The surface covered by this binder was a helical face, rich in basic and aromatic side chains, together with the neighboring loops of a probable RNA 2-phosphotransferase from Pirellulaceae. The binder was an antibody Fv, numbered here sequentially along each chain. All structures and outcomes came from a structural model and remain unverified predictions.

Target: MIPLTNHPATEKPPVFRLGGMNKRLTRISKYLTFILRHAPQSIGLNLDADGFASVDELVSNANASGKSITVEQVHQVVAGHETPMFALSDDGQRIQAL

Starting Fv: VH: EVQLVESGGGLVKPGGSLKLSCTASGFTFSKDDMSWVRQTPEKRLEWVAFINKDGSKKYYPDTVKGRFTISRDNAENTLYLQMSSLKSEDTAIYYCARVLYGMLDYWGLGTTLTVSS VL: DIQMTQSPSSLSASLGGRVTITCKASQDIDDNVAWYQHKPGKGPRLLIHYTDLLDPGIPSRFSGSGSGRDYSFSISNLEPEDVATYYCLQTNDGYSFGAGTKLELK

Folding the sequences together gives this model.
Amino acid sequence: MIPLTNHPATEKPPVFRLGGMNKRLTRISKYLTFILRHAPQSIGLNLDADGFASVDELVSNANASGKSITVEQVHQVVAGHETPMFALSDDGQRIQAL
Amino acid sequence: EVQLVESGGGLVKPGGSLKLSCTASGFTFSKDDMSWVRQTPEKRLEWVAFINKDGSKKYYPDTVKGRFTISRDNAENTLYLQMSSLKSEDTAIYYCARVLYGMLDYWGLGTTLTVSS
Amino acid sequence: DIQMTQSPSSLSASLGGRVTITCKASQDIDDNVAWYQHKPGKGPRLLIHYTDLLDPGIPSRFSGSGSGRDYSFSISNLEPEDVATYYCLQTNDGYSFGAGTKLELK
Repeated sequence: MIPLTNHPATEKPPVFRLGGMNKRLTRISKYLTFILRHAPQSIGLNLDADGFASVDELVSNANASGKSITVEQVHQVVAGHETPMFALSDDGQRIQAL
Repeated sequence: EVQLVESGGGLVKPGGSLKLSCTASGFTFSKDDMSWVRQTPEKRLEWVAFINKDGSKKYYPDTVKGRFTISRDNAENTLYLQMSSLKSEDTAIYYCARVLYGMLDYWGLGTTLTVSS
Repeated sequence: DIQMTQSPSSLSASLGGRVTITCKASQDIDDNVAWYQHKPGKGPRLLIHYTDLLDPGIPSRFSGSGSGRDYSFSISNLEPEDVATYYCLQTNDGYSFGAGTKLELK
């Protein structure tokens, strides 16, 4: 008797993976995701109607709350995801979470 | 304020069916993946189902595959779990949870399913 | 599947004290561990993710550490509100929870 299933026994949900980023940028990426998606007010950050915030304001307010983040690191995080998680405005001055 | 409110639990005989609902508010539901997790009477937490933000991908552990179906209605901000062929080991508190960055960052209050003769 | 072995199963400690809970993964999980607080009648509450990143609004008396397969979670300056069951979760390959640790105050 031939078994009815030839498929893999287990399927699992996708896990977040960061291609090409070190652990410092990974920590920054997770932090930016929480702030921009769910808790911008926790650092006094205001999003516009399309969900964008100023990169400079984000960095300034995050650092005032005890982080140590640079604008360059924010840009590295945006560019470092294999699947886009953030978008920058054309001039690079504003950021949104996708 | 984020809220996830589950409903639809109850008492069901083995072999029966039940559909759970989870209503979301306080965030953009259609942008987030969602999951169901249950807590057994022994207080163990077990992942039950996962659905991506547009509903095109669904995943289940082998313990429930073929019996449970996760679905979502993004226009109504509602997540569902259709359960069939229920067994006594499916007795649990069922939570819906929002997925962020691959982890379960916000959970509802739970709804209780009891499967008993 | 990745198994998470959580220790101890229960703890009793004094107000103002410090406790530590450990989780050992059956394989390397690359820091993909989260810690949850669960009280009866409520949903689990995320405290820490990615080993040591506190969720917004979580007091700094909660902390996490570890690498590879071995991870720890600590609460300092214990308060009455900390009475709960605590769970670790790995998210490196699917979802696997530790069995939980019930914390009580003396």

The first mutant combined heavy-chain Y101F with light-chain D31N. The starting Fv had no reliable placement on the target, so neither old residue had definable contacts. This form was predicted to grip less tightly. It too lacked a settled position, leaving the loss unexplained.

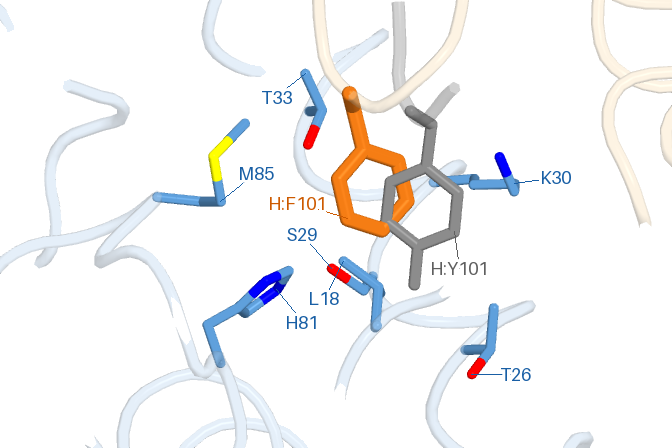
Heavy-chain Y101F near target S29, K30 and T33, with the old side chain gray, the new one orange and target residues blue. These views use one predicted model apiece and draw its polar contacts as dashes; some don't hold up in repeat predictions, and the text doesn't count them.

Light-chain N32D/D93S was also made on the starting sequence, with no known partners for either residue. With this pair present, the modelled hold tightened, and the mutant became the parent sequence. A defined complex emerged, with light-chain D32 forming a salt bridge to target R17 and S93 grazing target K12 and V15. Moving a negative charge within reach of the arginine may have helped.

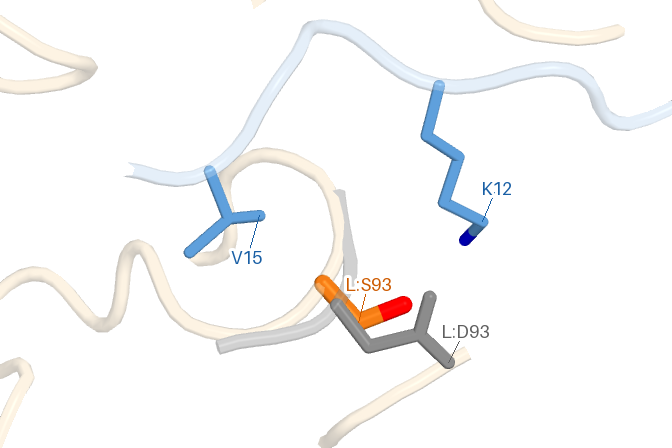
Light-chain D93S beside target K12 and V15.

Light-chain D31Q/G94I altered an aspartate paired with target K23 and a glycine brushing target K12 and P13. Predicted affinity fell steeply, and the binding arrangement became uncertain. Glutamine could not supply the charge, and a branched isoleucine may have crowded the target loop.

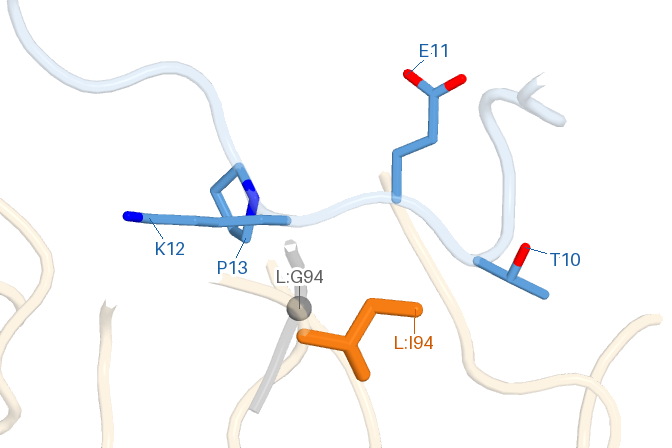
Light-chain G94I near target residues T10 to P13.

Light-chain N92P/G94P replaced the same glycine and an asparagine in light contact with target V15 and R17. The computed effect on binding was strongly negative, with no dependable placement. Proline restricts the backbone and lacks an amide hydrogen, so the pair may have distorted CDR-L3.

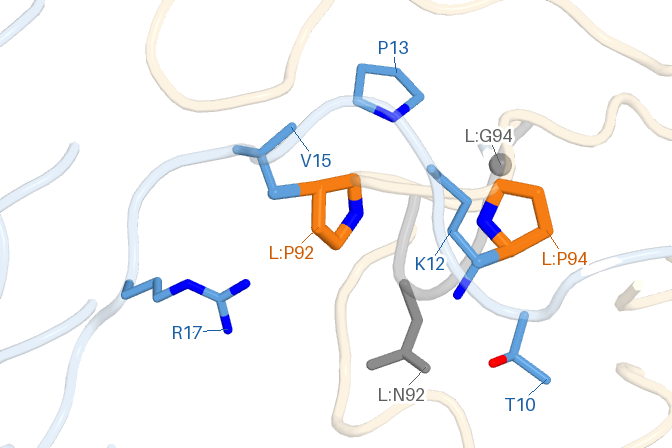
Light-chain N92P/G94P near target P13, V15 and R17.

In light-chain Y50D/D55S, the tyrosine had lain against target T26, R27 and K30, while the aspartate just reached target F34. The predicted verdict was unfavorable, and the complex lost definition. Even among basic residues, a short carboxylate was perhaps a poor substitute for a ring lying along their aliphatic stems.

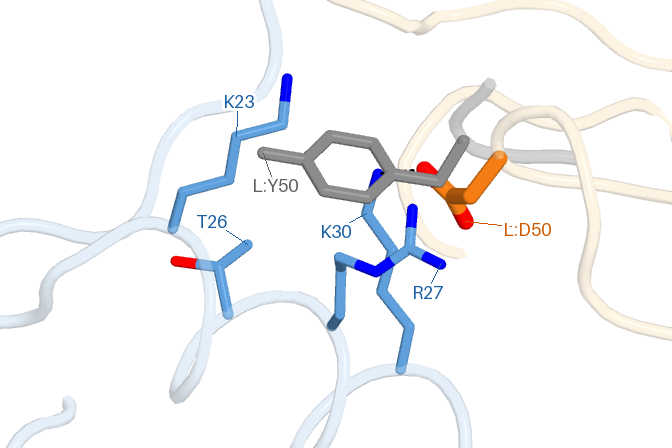
Light-chain Y50D beside target T26, R27 and K30.

Heavy-chain N52S, at a position with no consistent target contact, came with light-chain D32N, which reverted the partner of target R17. The model forecast impaired binding and could not place the Fv with confidence. Losing the salt bridge was the likelier cause in this parent sequence.

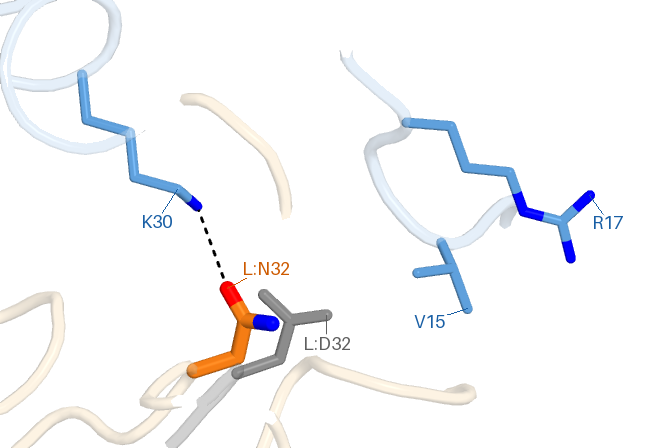
Light-chain D32N near target V15, R17 and K30.

Heavy-chain Y101R and light-chain Y50F changed two tyrosines, the first resting on target F16, T33 and M85, the second on T26, R27 and K30. This form was expected to grip less tightly, and its position was unresolved. Arginine plausibly suited that largely nonpolar site poorly, though the lost light-chain hydroxyl might also have mattered.

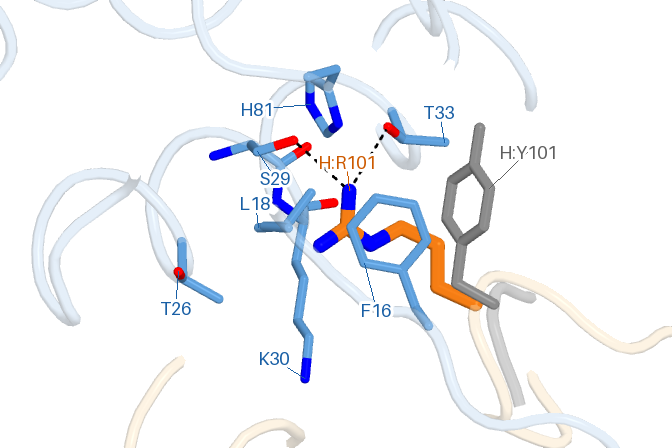
Heavy-chain Y101R near target F16, K30 and T33.

Heavy-chain D32H and light-chain P56T replaced an aspartate bridged to target R37 and a proline set against target F34. With both present, the predicted hold loosened greatly. No clear complex remained, perhaps because an ion pair and a nonpolar contact were disturbed together.

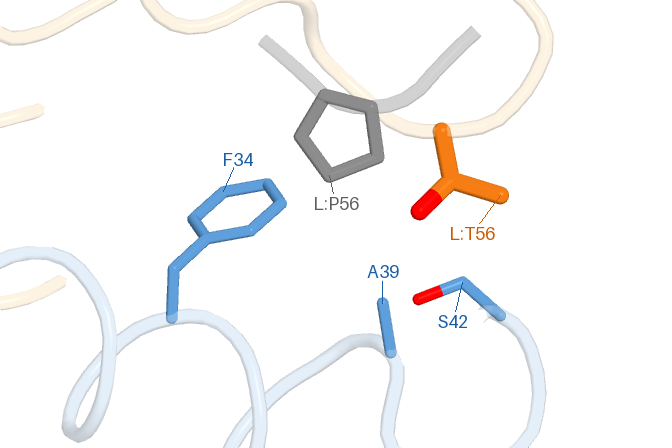
Light-chain P56T near target F34, A39 and S42.

Next came heavy-chain F50R/R98Q/G102N/Y106R. F50 had leaned on target P13 and P14, R98 had touched and hydrogen-bonded to target H38, and G102 and Y106 had no regular partners. Predicted affinity climbed, making this the parent sequence. R50 kept the proline contacts and Q98 only skimmed target R37, while R106 took over the bond to H38. N102 lay against target F16 and hydrogen-bonded to the backbone of P14. That added grip on the loop may have contributed, but the mutations were not separated.

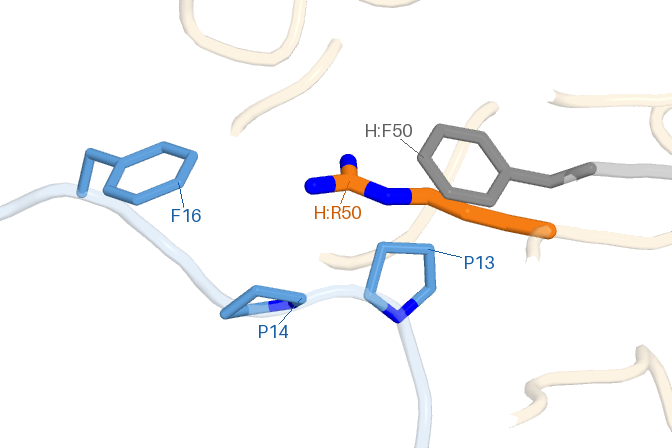
Heavy-chain F50R beside target P13, P14 and F16.

Heavy-chain N52S was then paired with light-chain D55S. The asparagine still had no steady partner, and the aspartate sat at the edge of target F34 and H38. The computed effect was positive, and both were carried into the parent sequence. Neither serine made new contacts, but heavy-chain W47 moved from target P13 to P14, Y101 gained L18, and R50 and Y59 left P13 and K12, respectively. The benefit may have been an indirect adjustment of fit.

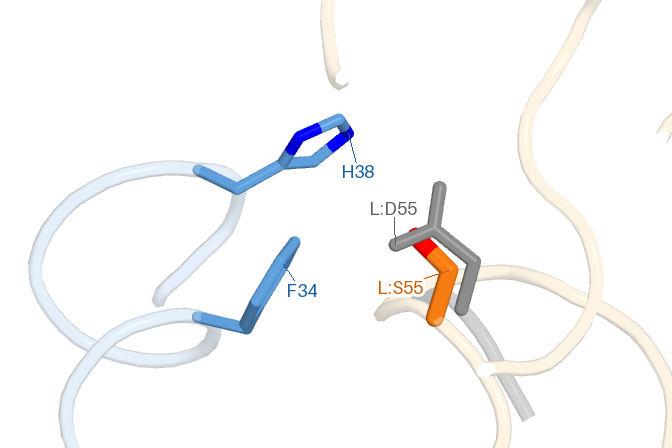
Light-chain D55S beside target F34 and H38.

Heavy-chain L104F and light-chain D32N both fell at positions without sustained target contact, D32 having by now lost its bridge to target R17. The predicted verdict was neutral, and the parent sequence stayed. Neither new residue engaged the target, suggesting that this aspartate had become dispensable.

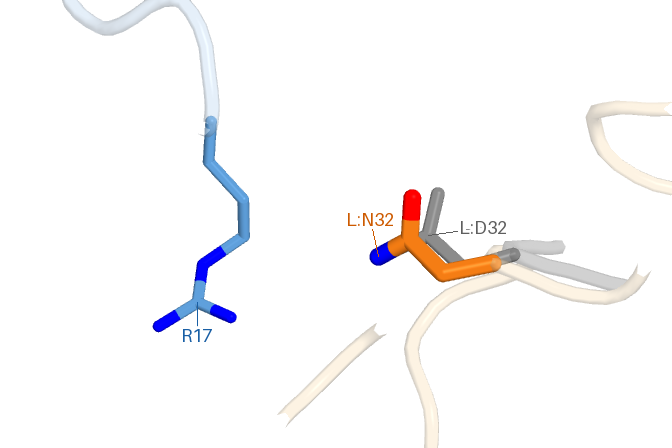
Light-chain D32N near target R17.

Heavy-chain R106T and light-chain N92F replaced an arginine bonded to both the side chain and backbone of target H38, and an asparagine grazing target V15. The forecast was impaired binding. Light-chain F92 gained contact with target R17, but heavy-chain T106 scarcely reached H38 and was probably too short to keep the hydrogen bonds.

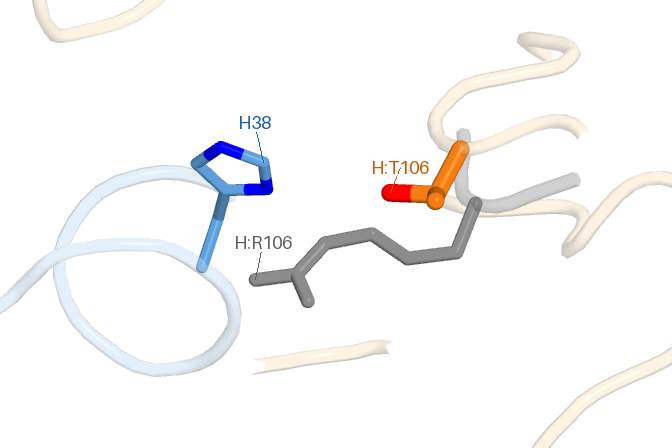
Heavy-chain R106T beside target H38.

Heavy-chain L100S and light-chain Y50W changed a leucine nestled among target T33, F34 and R37, and the tyrosine over T26, R27 and K30. This form was predicted to grip far less tightly. The Fv shifted, with heavy-chain S100 bonding to target H38 and light-chain W50 meeting F16, K30 and T33, while heavy-chain D32 lost its bridge to R37. Shrinking one side chain and enlarging the other probably spoiled the fit along the helix.

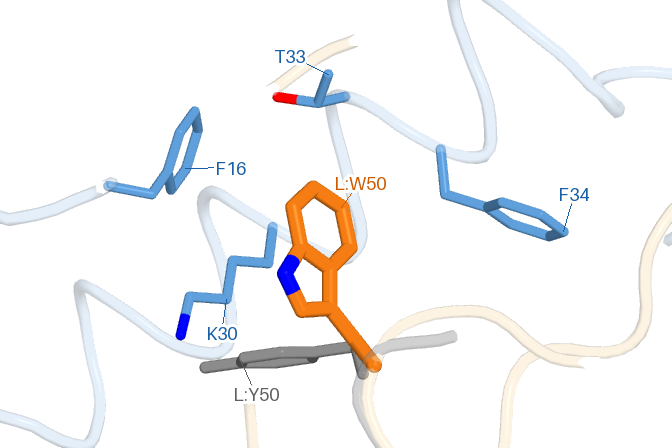
Light-chain Y50W with target F16, K30, T33 and F34, shown with the two binders overlaid.

Heavy-chain N102Y and light-chain S93D replaced residues then hydrogen-bonded to the target backbone at F16 and P13, respectively. With these present, the modelled hold loosened sharply. Heavy-chain Y102 still touched F16 and light-chain D93 paired with target K12, but both backbone bonds vanished. The new salt bridge apparently could not compensate.

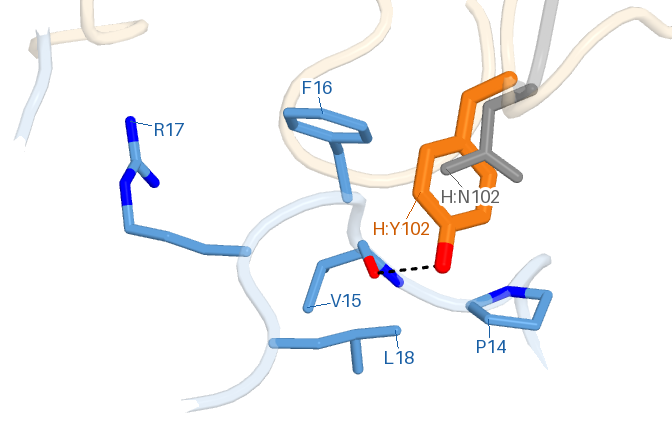
Heavy-chain N102Y beside target residues P14 to L18.

Heavy-chain Y101S came with light-chain S55D/N92D/G94D. The tyrosine had filled a site lined by target L18, S29, K30, T33, H81 and M85, hydrogen-bonding to S29. Light-chain G94 had bonded backbone to backbone with target P14, while S55 and N92 made only glancing contacts. Predicted affinity dropped steeply, and the placement became unreliable. Emptying the tyrosine's site was a plausible cause, as was burdening CDR-L3 with carboxylates.

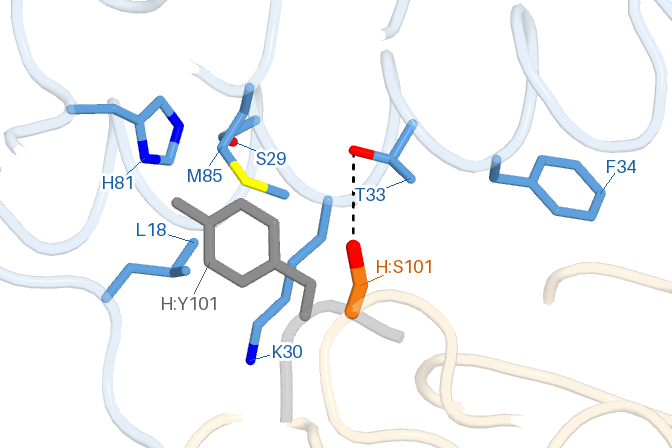
Heavy-chain Y101S near target L18, S29, T33, H81 and M85.

In light-chain D30L/Y50S/L53R/Y95W, D30 had paired with target K23, Y50 had covered T26, R27 and K30, L53 had touched R27, and Y95 had rested on F16. The computed effect was strongly negative, with no settled complex. Removing an acid and adding an arginine opposite a basic helix probably hurt, although the aromatic changes could have too.

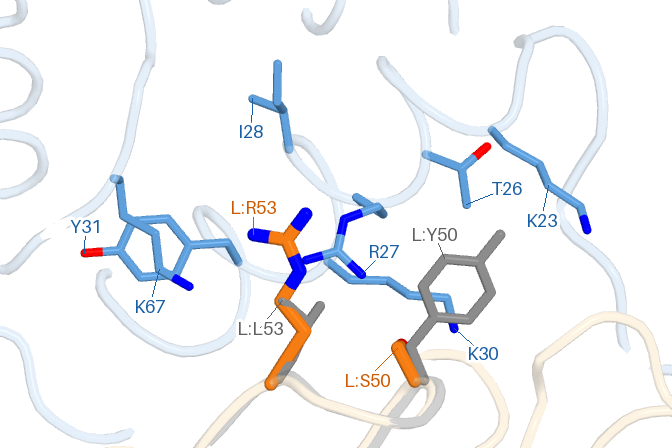
Light-chain Y50S/L53R overlaid on the parent complex near target K23, T26, R27 and K30.

Heavy-chain R50F/R106Y reverted the arginines contacting target F16 and H38, respectively. The predicted verdict was unfavorable. Y106 reproduced the bonds to H38, but F50 touched target P13 instead of F16, and W47 slid from P14 to P13. This suggested that altered seating of the target loop mattered more than the exchange at H38.

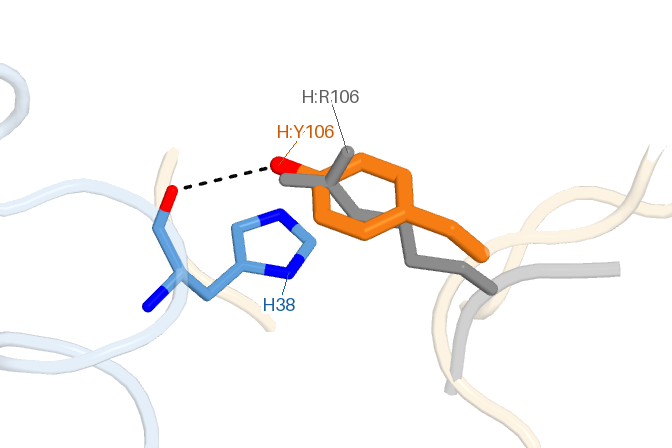
Heavy-chain R106Y beside target H38.

The best design overall therefore carried heavy-chain F50R/N52S/R98Q/G102N/Y106R and light-chain N32D/D55S/D93S. It was predicted to bind far better than the start, with moderate confidence in the interface.

Final Fv: VH: EVQLVESGGGLVKPGGSLKLSCTASGFTFSKDDMSWVRQTPEKRLEWVARISKDGSKKYYPDTVKGRFTISRDNAENTLYLQMSSLKSEDTAIYYCAQVLYNMLDRWGLGTTLTVSS VL: DIQMTQSPSSLSASLGGRVTITCKASQDIDDDVAWYQHKPGKGPRLLIHYTDLLSPGIPSRFSGSGSGRDYSFSISNLEPEDVATYYCLQTNSGYSFGAGTKLELK

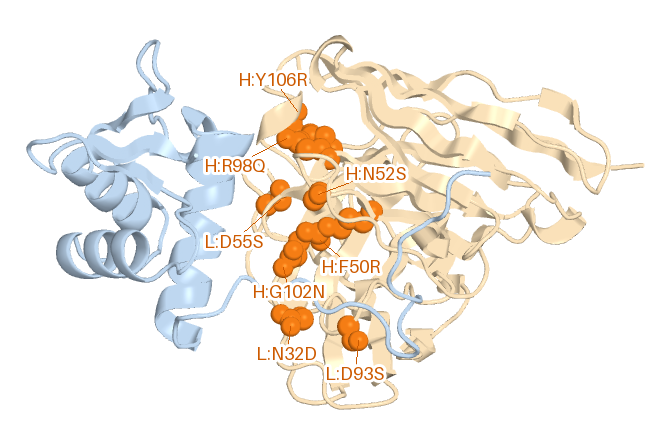
The final complex, with the target pale blue, the binder pale orange and the changed side chains as orange spheres.

The predictions favored acids opposite the target's basic helix residues: light-chain D30 and D31 for K23, light-chain D52 for R27, and heavy-chain D32 for R37. They favored tyrosine at heavy-chain 101, between target L18, S29, T33 and M85, and at light-chain 50, across T26, R27 and K30. Target F34 was best served by nonpolar neighbors, including heavy-chain L100 and M103 and light-chain P56. Target H38 suited a long hydrogen-bonding side chain at heavy-chain 106.

Along the target's P13 to F16 loop, the preferred designs bonded to the backbone through heavy-chain N102 and light-chain S93 and G94, with heavy-chain R50 against F16. Since every mutant combined mutations, these individual preferences were inferences. On that evidence, the things to avoid were bulk, proline or added acid at light-chain 93 and 94 as tested, replacement of either central tyrosine, and loss of the acids facing K23 and R37.